Biochemist: Our target is the outer-membrane lipoprotein LolB from Gammaproteobacteria: MTATAWRAAAVLLVAGALGGCGSLATRQAPPEDVAFTPEPAVETARQAMLALSPQWSFQGRVAVSKGRNGGSGRIDWQQQGDAYQVSLAAPVTRQSWQLSGGAGQAVRLDGLQGGPRSGGDAGQLLLQATGWEIPVEQLAAWVRGMPATGAQAARRGFDAEGRPRVLQQDDWRIDYLDWYPPEGERPPLPRRIDAVNGDAKVRLIVDEWTLGQP

The starting design is a 69-residue minibinder: MSDEDLVARFEAWAAENFAGRDTMDDEEYDELWEVFFRFFQRIDDEEVRDRHWDAFLEVFARLEWVPDQ

The two are predicted to dock like this:
């Protein structure tokens, strides 16, 4: 329970006297209305190339919110087929945790006060322990721009280069806001991902991708 | 103070403290998050909270985070 309390140190920083430049950084492009369309051939090819790399990892930064609660930190994700290991470190609170599961294994969450936890549903376990609503197993597919396997078909839209721009699946909307270009034999991979389900929001910045060998 | 004034104050503070910067260390990240989150908790309107997140991310995603040591 303590991990979900988001103990912001009571740093009393009232910037009330700062005369701001009011104008505005409102130049961010909003998430656009992107039409859902059939998968282009370039995306079919990208997914075929990614299927040759069932082992992959990334390091990055994540910011999450649900209602008035939220958190951020550095994230490390390692995937081998269906098995995953996800770590987060938040230096402000010195909080870290590690979540593992998939491939028929029980989900385990370690590193938080109160000792290790286990269960059958990674998202539920993480939500109960931290207050963070993260769709962990689906995110394993979504972070590479791919639909998750499941009962509900994904609805997708694509940018001018044929790369995923929006994906809707399992009550989540994923916006792919930036991409790493192809590098050698590595296909394009997402750099900036926003995922939303109601008031649950996950904002991911991938700093480095590593694809394993076939 | 309106919710929109809170976002504008955070934006001004962030511009003053991080303009021209390419990197942040753990202490600078800590301060960025603490200032952001304190204002975030005072904002009632959900759409304004979303704009406040966008303001945070303009800094958080732009800077390279170089951990201490």
């Amino acid at each position: 329970m303590t991990a979900t309390a988001w103990r912001a140190a009571a740093v009393l920083l009232v910037a009330g006297a700062l005369g701001g430049c009011g104008s505005l950084a409102t130049r961010q492009a909003p998430p656009e209305d992107v039409a859902f369309t059939p998968e282009p051939a370039v995306e079919t090819a990208r997914q075929a190339m990614l299927a040759l790399s069932p082992q992959w990892s990334f390091q990055g930064r994540v910011a999450v919110s649900k209602g008035r609660n939220g958190g951020s930190g550095r994230i490390d994700w390692q995937q081998q087929g269906d098995a995953y290991q996800v770590s987060l470190a938040a230096p402000v609170t010195r909080q870290s945790w590690q979540l593992s599961g998939g491939a028929g294994q029980a989900v385990r969450l370690d590193g938080l006060q109160g000792g290790p936890r286990s269960g059958g549903d990674a998202g539920q376990l993480l939500l109960q322990a931290t207050g963070w609503e993260i769709p962990v197993e689906q995110l394993a597919a979504w972070v590479r721009g791919m639909p998750a396997t499941g009962a509900q078909a994904a609805r997708r839209g694509f940018d001018a280069e044929g790369r995923p721009r929006v994906l809707q699946q399992d009550d989540w909307r994923i916006d792919y806001l930036d991409w790493y270009p192809p590098e050698g034999e590595r296909p394009p991979l997402p750099r900036r991902i926003d995922a939303v389900n109601g008031d649950a929001k996950v904002r991911l910045i991938v700093d480095e991708w590593t694809l394993g060998q076939p | 103070m309106s919710d929109e004034d809170l976002v504008a104050r955070f934006e001004a503070w962030a511009a003053e403290n991080f303009a021209g910067r390419d990197t942040m260390d753990d202490e600078e990240y800590d301060e960025l998050w603490e200032v952001f989150f304190r204002f975030f908790q005072r904002i009632d309107d959900e759409e304004v909270r979303d704009r406040h997140w966008d303001a945070f991310l303009e800094v958080f995603a732009r800077l390279e985070w170089v951990p201490d040591q």

Where does it sit?

Structural biologist: Its second and third helices and its tail lie against LolB's strands and loops. There, small target residues such as Ala63, Gly70 and Ser72 accompany hydrophobic Pro91, Val92 and Ile205 and basic Arg61, Arg68, Arg74, Lys201 and Arg203. All structures and binding outcomes here are computed, not measured.

Biochemist: Could you check whether R9K gives LolB a stronger partner than the starting design?

Structural biologist: No, an equivalent one is predicted. Binder position 9, in the first helix, makes no lasting target contact as arginine or lysine. Binder Trp53 loses its hydrogen bond to target Ser65, at no apparent cost. The starting design remains the parent.

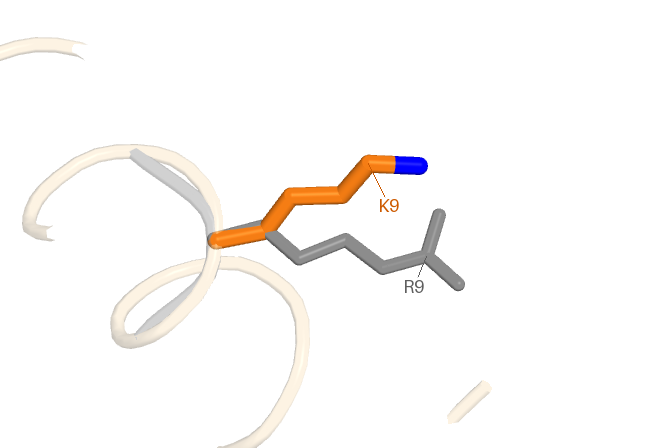
R9K, with no target residue near enough to draw; close-ups show old side chains in gray, new ones in orange and target residues in blue. Only one of the repeated predictions is pictured each time, with dashes for its possible hydrogen bonds; a bond that most other predictions lack is treated as absent in the text.

Biochemist: Does the E34S candidate enhance binding?

Structural biologist: No, predicted binding is about the same. Although binder position 34 belongs to the second helix, neither glutamate nor serine steadily engages LolB, which probably makes the charge dispensable. The mutation is not kept.

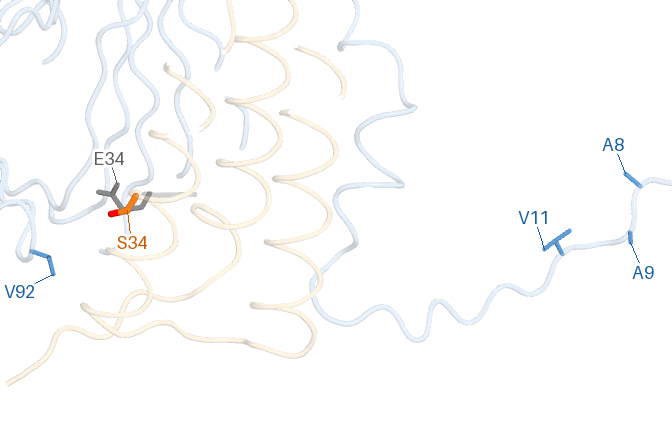
E34S with target Ala8, Ala9, Val11 and Val92.

Biochemist: Any binding benefit from Y29L with D30K?

Structural biologist: None. The pair is a predicted liability and is dropped. In the second helix, binder Tyr29 hydrogen-bonds to target Ser72 and rests against Pro91, whereas leucine only grazes Pro91. Lysine at binder position 30 still meets target Val92, but loses aspartate's hydrogen bond to that backbone and brings positive charge near target Arg94. The binder shifts, and either mutation could be responsible.

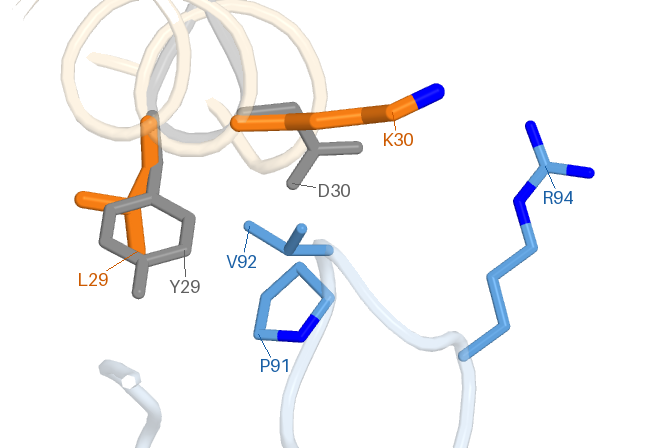
Y29L and D30K with target Pro91, Val92 and Arg94.

Biochemist: Does D30A alone make a stronger partner than the parent?

Structural biologist: No, a weaker one in the prediction, so the parent stays. Alanine still touches target Val92 but cannot hydrogen-bond to its backbone. Since no positive charge is introduced, this suggests that the binder's Asp30 carboxylate is useful in itself.

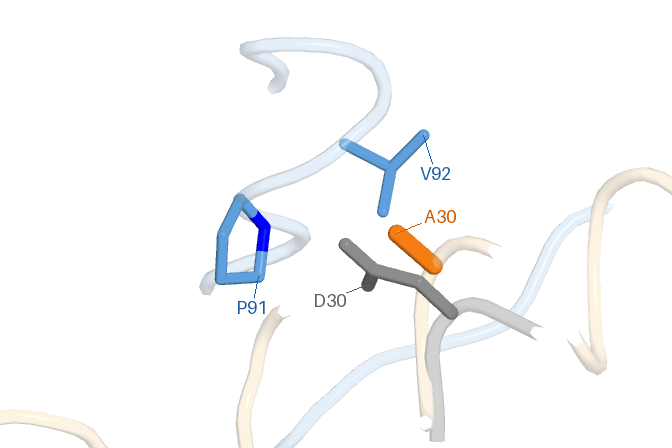
D30A with target Pro91 and Val92.

Biochemist: Does combining E46Q and A61D enhance binding?

Structural biologist: Yes, it enhances predicted binding, and this becomes the parent. Both lie in the third helix, where binder position 46 only brushes LolB before and after. Binder Ala61 touches target Ile205; aspartate keeps that contact and adds salt bridges to target Arg192 and Arg203 as the pose adjusts. Charge pairing is a plausible explanation, although this candidate doesn't separate the mutations.

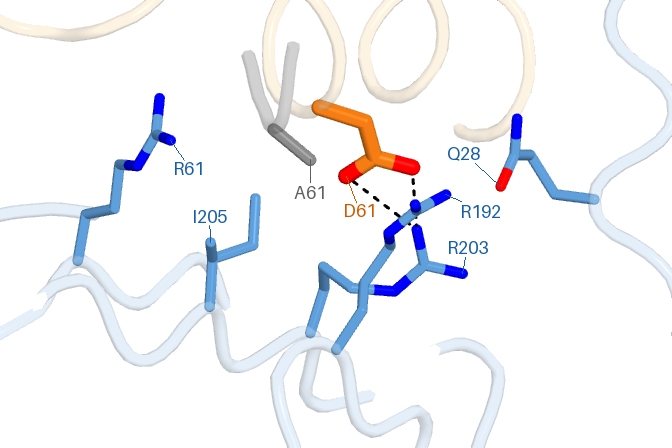
A61D with target Arg192, Arg203 and Ile205.

Biochemist: Any benefit from D61Y?

Structural biologist: None. It's a large predicted liability, so aspartate stays. Tyrosine lies against target Arg192, Arg203 and Ile205 and hydrogen-bonds to the Arg203 backbone, but the salt bridges disappear. The binder also shifts, separating its Asp26 from target Arg74. A compact acid apparently suits this basic patch much better than a bulky neutral ring.

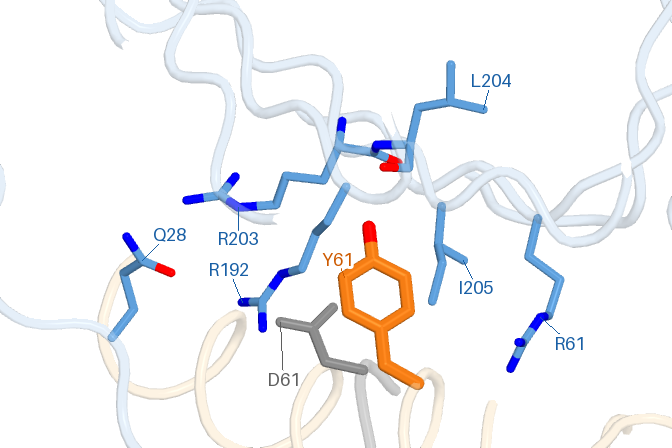
D61Y with target Arg192, Arg203 and Ile205.

Biochemist: Would F40K give LolB a stronger partner?

Structural biologist: No, a comparable one is expected, and the parent stands. Binder Phe40, in the second helix, leans on target Ser65 and Arg68, while lysine instead hydrogen-bonds to the backbone of target Gly67 and Asn69. Elsewhere, binder Asp30 loses its hydrogen bond and Asp61 its bridge to target Arg192. The gains and losses may cancel.

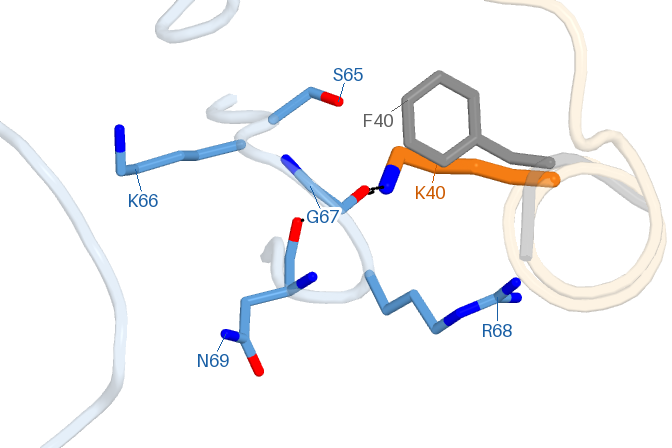
F40K with target Ser65, Gly67, Arg68 and Asn69.

Biochemist: Does the candidate with W33Y and W65V enhance binding?

Structural biologist: No, it sharply reduces predicted binding and is discarded. Binder Trp33, in the second helix, covers target Gly70, Gly71 and Ser72; tyrosine contacts Ala63 instead of Gly70 and hydrogen-bonds to the Gly71 backbone. In the tail, binder Trp65 spans target Arg61, Gly73, Arg74 and Pro91, but valine reaches only Arg61, and the pose changes. Glycines leave backbone exposed, which broad rings probably cover well, but I can't apportion the loss.

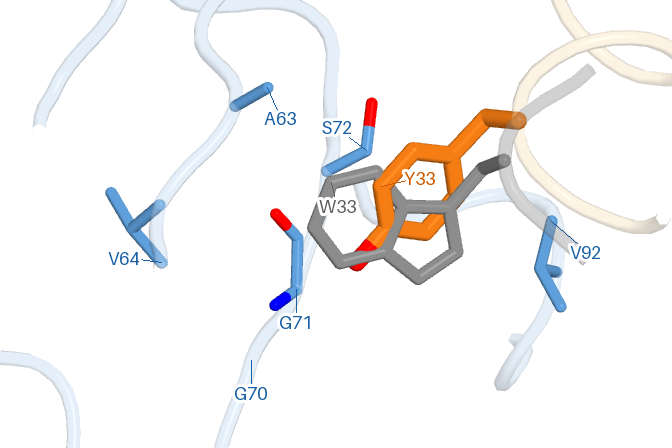
W33Y with target Ala63, Gly70, Gly71 and Ser72.

Biochemist: Any binding benefit from F60W?

Structural biologist: Yes, a predicted benefit, making this the new parent. At the end of the third helix, either residue contacts target Arg61, Val62, Ala63, Arg203 and Ile205, with its backbone hydrogen-bonded to Arg61. The larger indole may fill that surface more fully, though the unchanged partners don't establish this. Binder Tyr29 also rearranges its contacts, and the gain comes despite binder Asp26 losing its bridge to target Arg74.

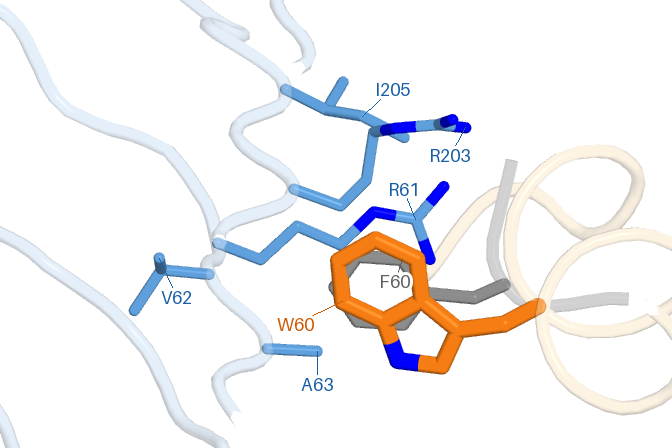
F60W with target Arg61, Val62, Ala63, Arg203 and Ile205.

Biochemist: Could you check whether W53G makes a stronger partner?

Structural biologist: No, a far weaker one by prediction, so tryptophan stays. From the third helix, binder Trp53 lies across target Ala63, Val64, Ser65 and Lys201. With glycine, the binder cannot be placed reliably, so I can't describe new contacts. Removing the ring probably sacrifices packing, and flexible glycine may also destabilize the helix.

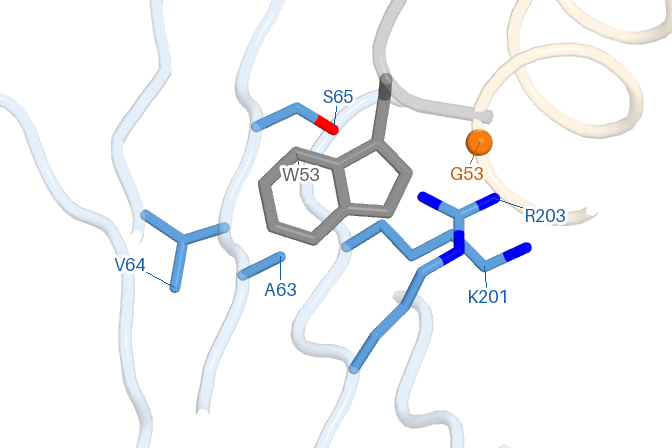
W53G with target Ala63, Val64, Ser65 and Lys201.

Biochemist: Does P67S enhance binding?

Structural biologist: No, computed binding is essentially unaltered, and the parent is retained. Proline and serine at this binder tail position both just skim target Arg74, so the rigid ring seems to contribute little.

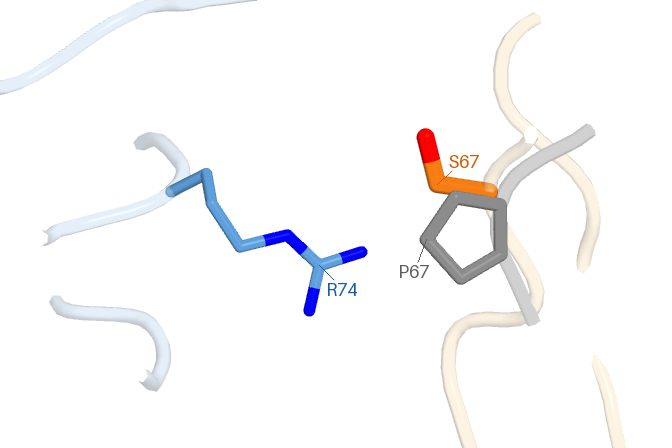
P67S with target Arg74.

Biochemist: Is there any benefit from L63K?

Structural biologist: None. It's a modelled liability, so leucine stays. Binder position 63, just past the third helix, hydrogen-bonds through its backbone to target Arg61 either way. However, the binder moves, and its Tyr29 loses contact with target Gly73 and Pro91. Extra positive charge may be unwelcome on this basic surface, but the local contacts don't explain the result.

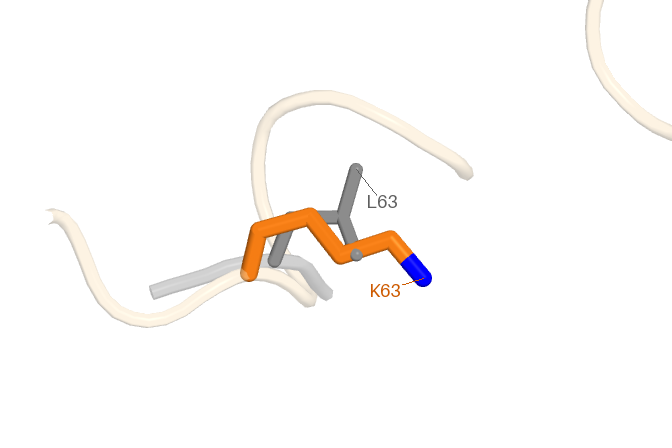
L63K, with no target residue near enough to draw.

Biochemist: Do Y29H and D68P together give LolB a stronger partner?

Structural biologist: Yes, a stronger one is predicted, and both pass into the parent. Binder Tyr29 contacts target Arg61, Gly73 and Pro91 and hydrogen-bonds to the Gly73 backbone, whereas histidine merely grazes Ser72. In the tail, binder Asp68 has no steady partner, and proline lightly touches target Arg74. As the pose shifts, that arginine regains its salt bridge with binder Asp26 and hydrogen-bonds to the backbone of binder Val66. Proline might steady the tail, or histidine might allow better seating; neither mutation is isolated.

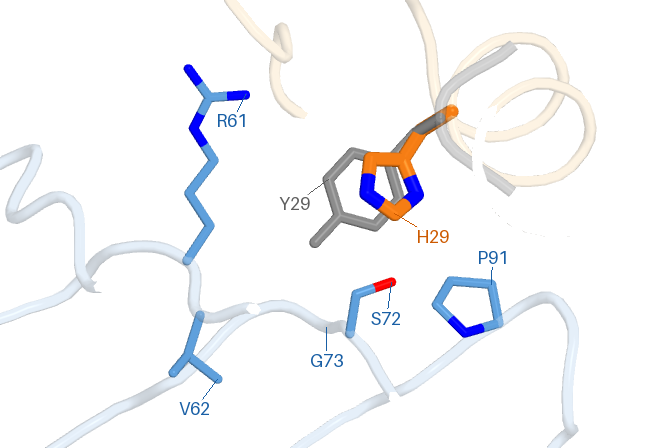
Y29H with target Arg61, Ser72, Gly73 and Pro91.

Biochemist: Does the E58L candidate enhance binding?

Structural biologist: No, predicted binding hardly changes, and the mutation is left out. Binder Glu58, in the third helix, forms a salt bridge with target Arg27, while leucine finds no lasting contact. Perhaps that bridge barely repays the cost of taking its charges out of water.

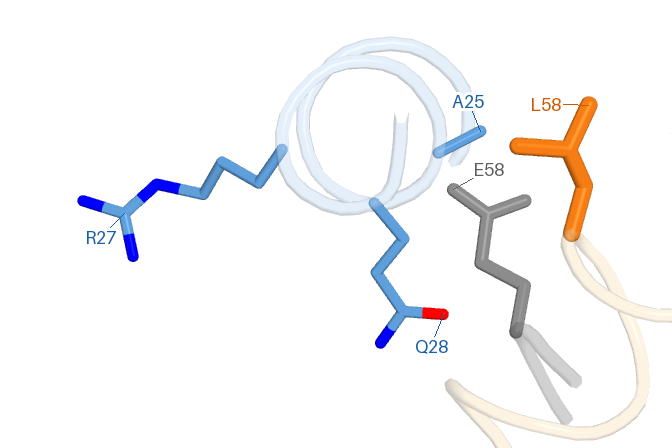
E58L with target Ala25, Arg27 and Gln28.

Biochemist: Any binding benefit from D26G with W60Y?

Structural biologist: None. Together they're a severe predicted liability, and the parent is kept. Glycine removes the salt bridge from binder Asp26 to target Arg74 and may loosen the second helix. Tyrosine at binder position 60 keeps the backbone hydrogen bond but no longer reaches target Val62 or Arg203. In the tail, binder Trp65 loses target Gly73 and Pro91, and binder Val66 loses its hydrogen bond. Either mutation, or both, could drive the decline.

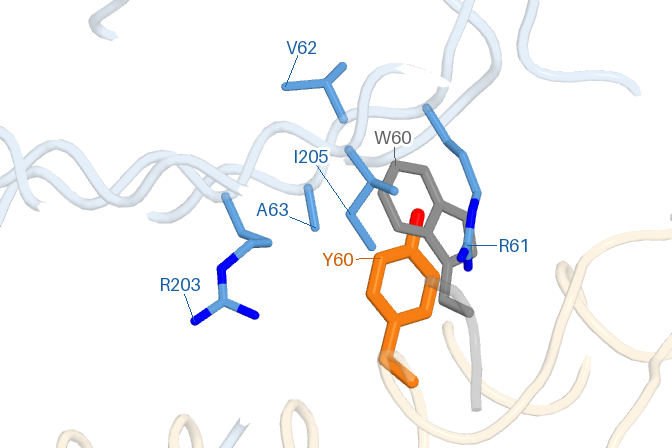
W60Y with target Arg61, Val62, Ala63, Arg203 and Ile205.

Biochemist: Which design comes out best overall?

Structural biologist: The one carrying Y29H, E46Q, F60W, A61D and D68P, with a confidently modelled interface and far better predicted binding than the start: MSDEDLVARFEAWAAENFAGRDTMDDEEHDELWEVFFRFFQRIDDQEVRDRHWDAFLEVWDRLEWVPPQ

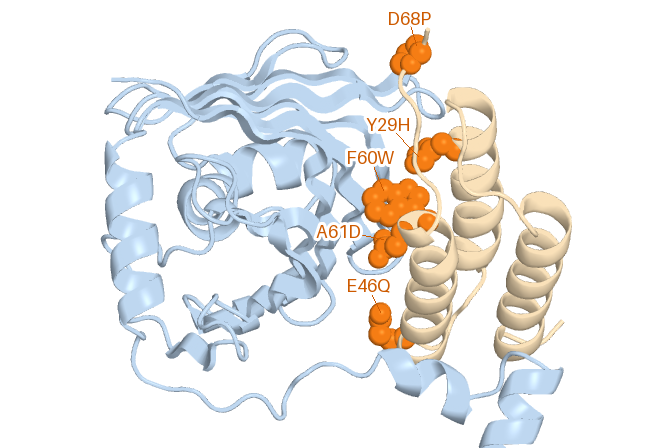
The final complex, with the target pale blue, the binder pale orange and side chains that differ from the start as orange spheres.

Biochemist: So what does LolB want from a binder?

Structural biologist: The predictions favor broad aromatic rings over its strands, with acids facing nearby basic residues. On the binder, that means tryptophan at 53 and 60, and probably at 33 and 65, which are only changed together. They favor aspartate at 61, which pairs with target Arg203 in the final model, and at 30, beside the backbone of target Val92. Binder Asp26 facing target Arg74 looks useful, with less certain support, and binder His29 and Pro68 are favored as a pair.

Binder positions 9, 34, 40, 58 and 67 tolerate the mutations tried. The predictions argue against shrinking the interface tryptophans, replacing the acids at 30 and 61, or putting lysine at 63.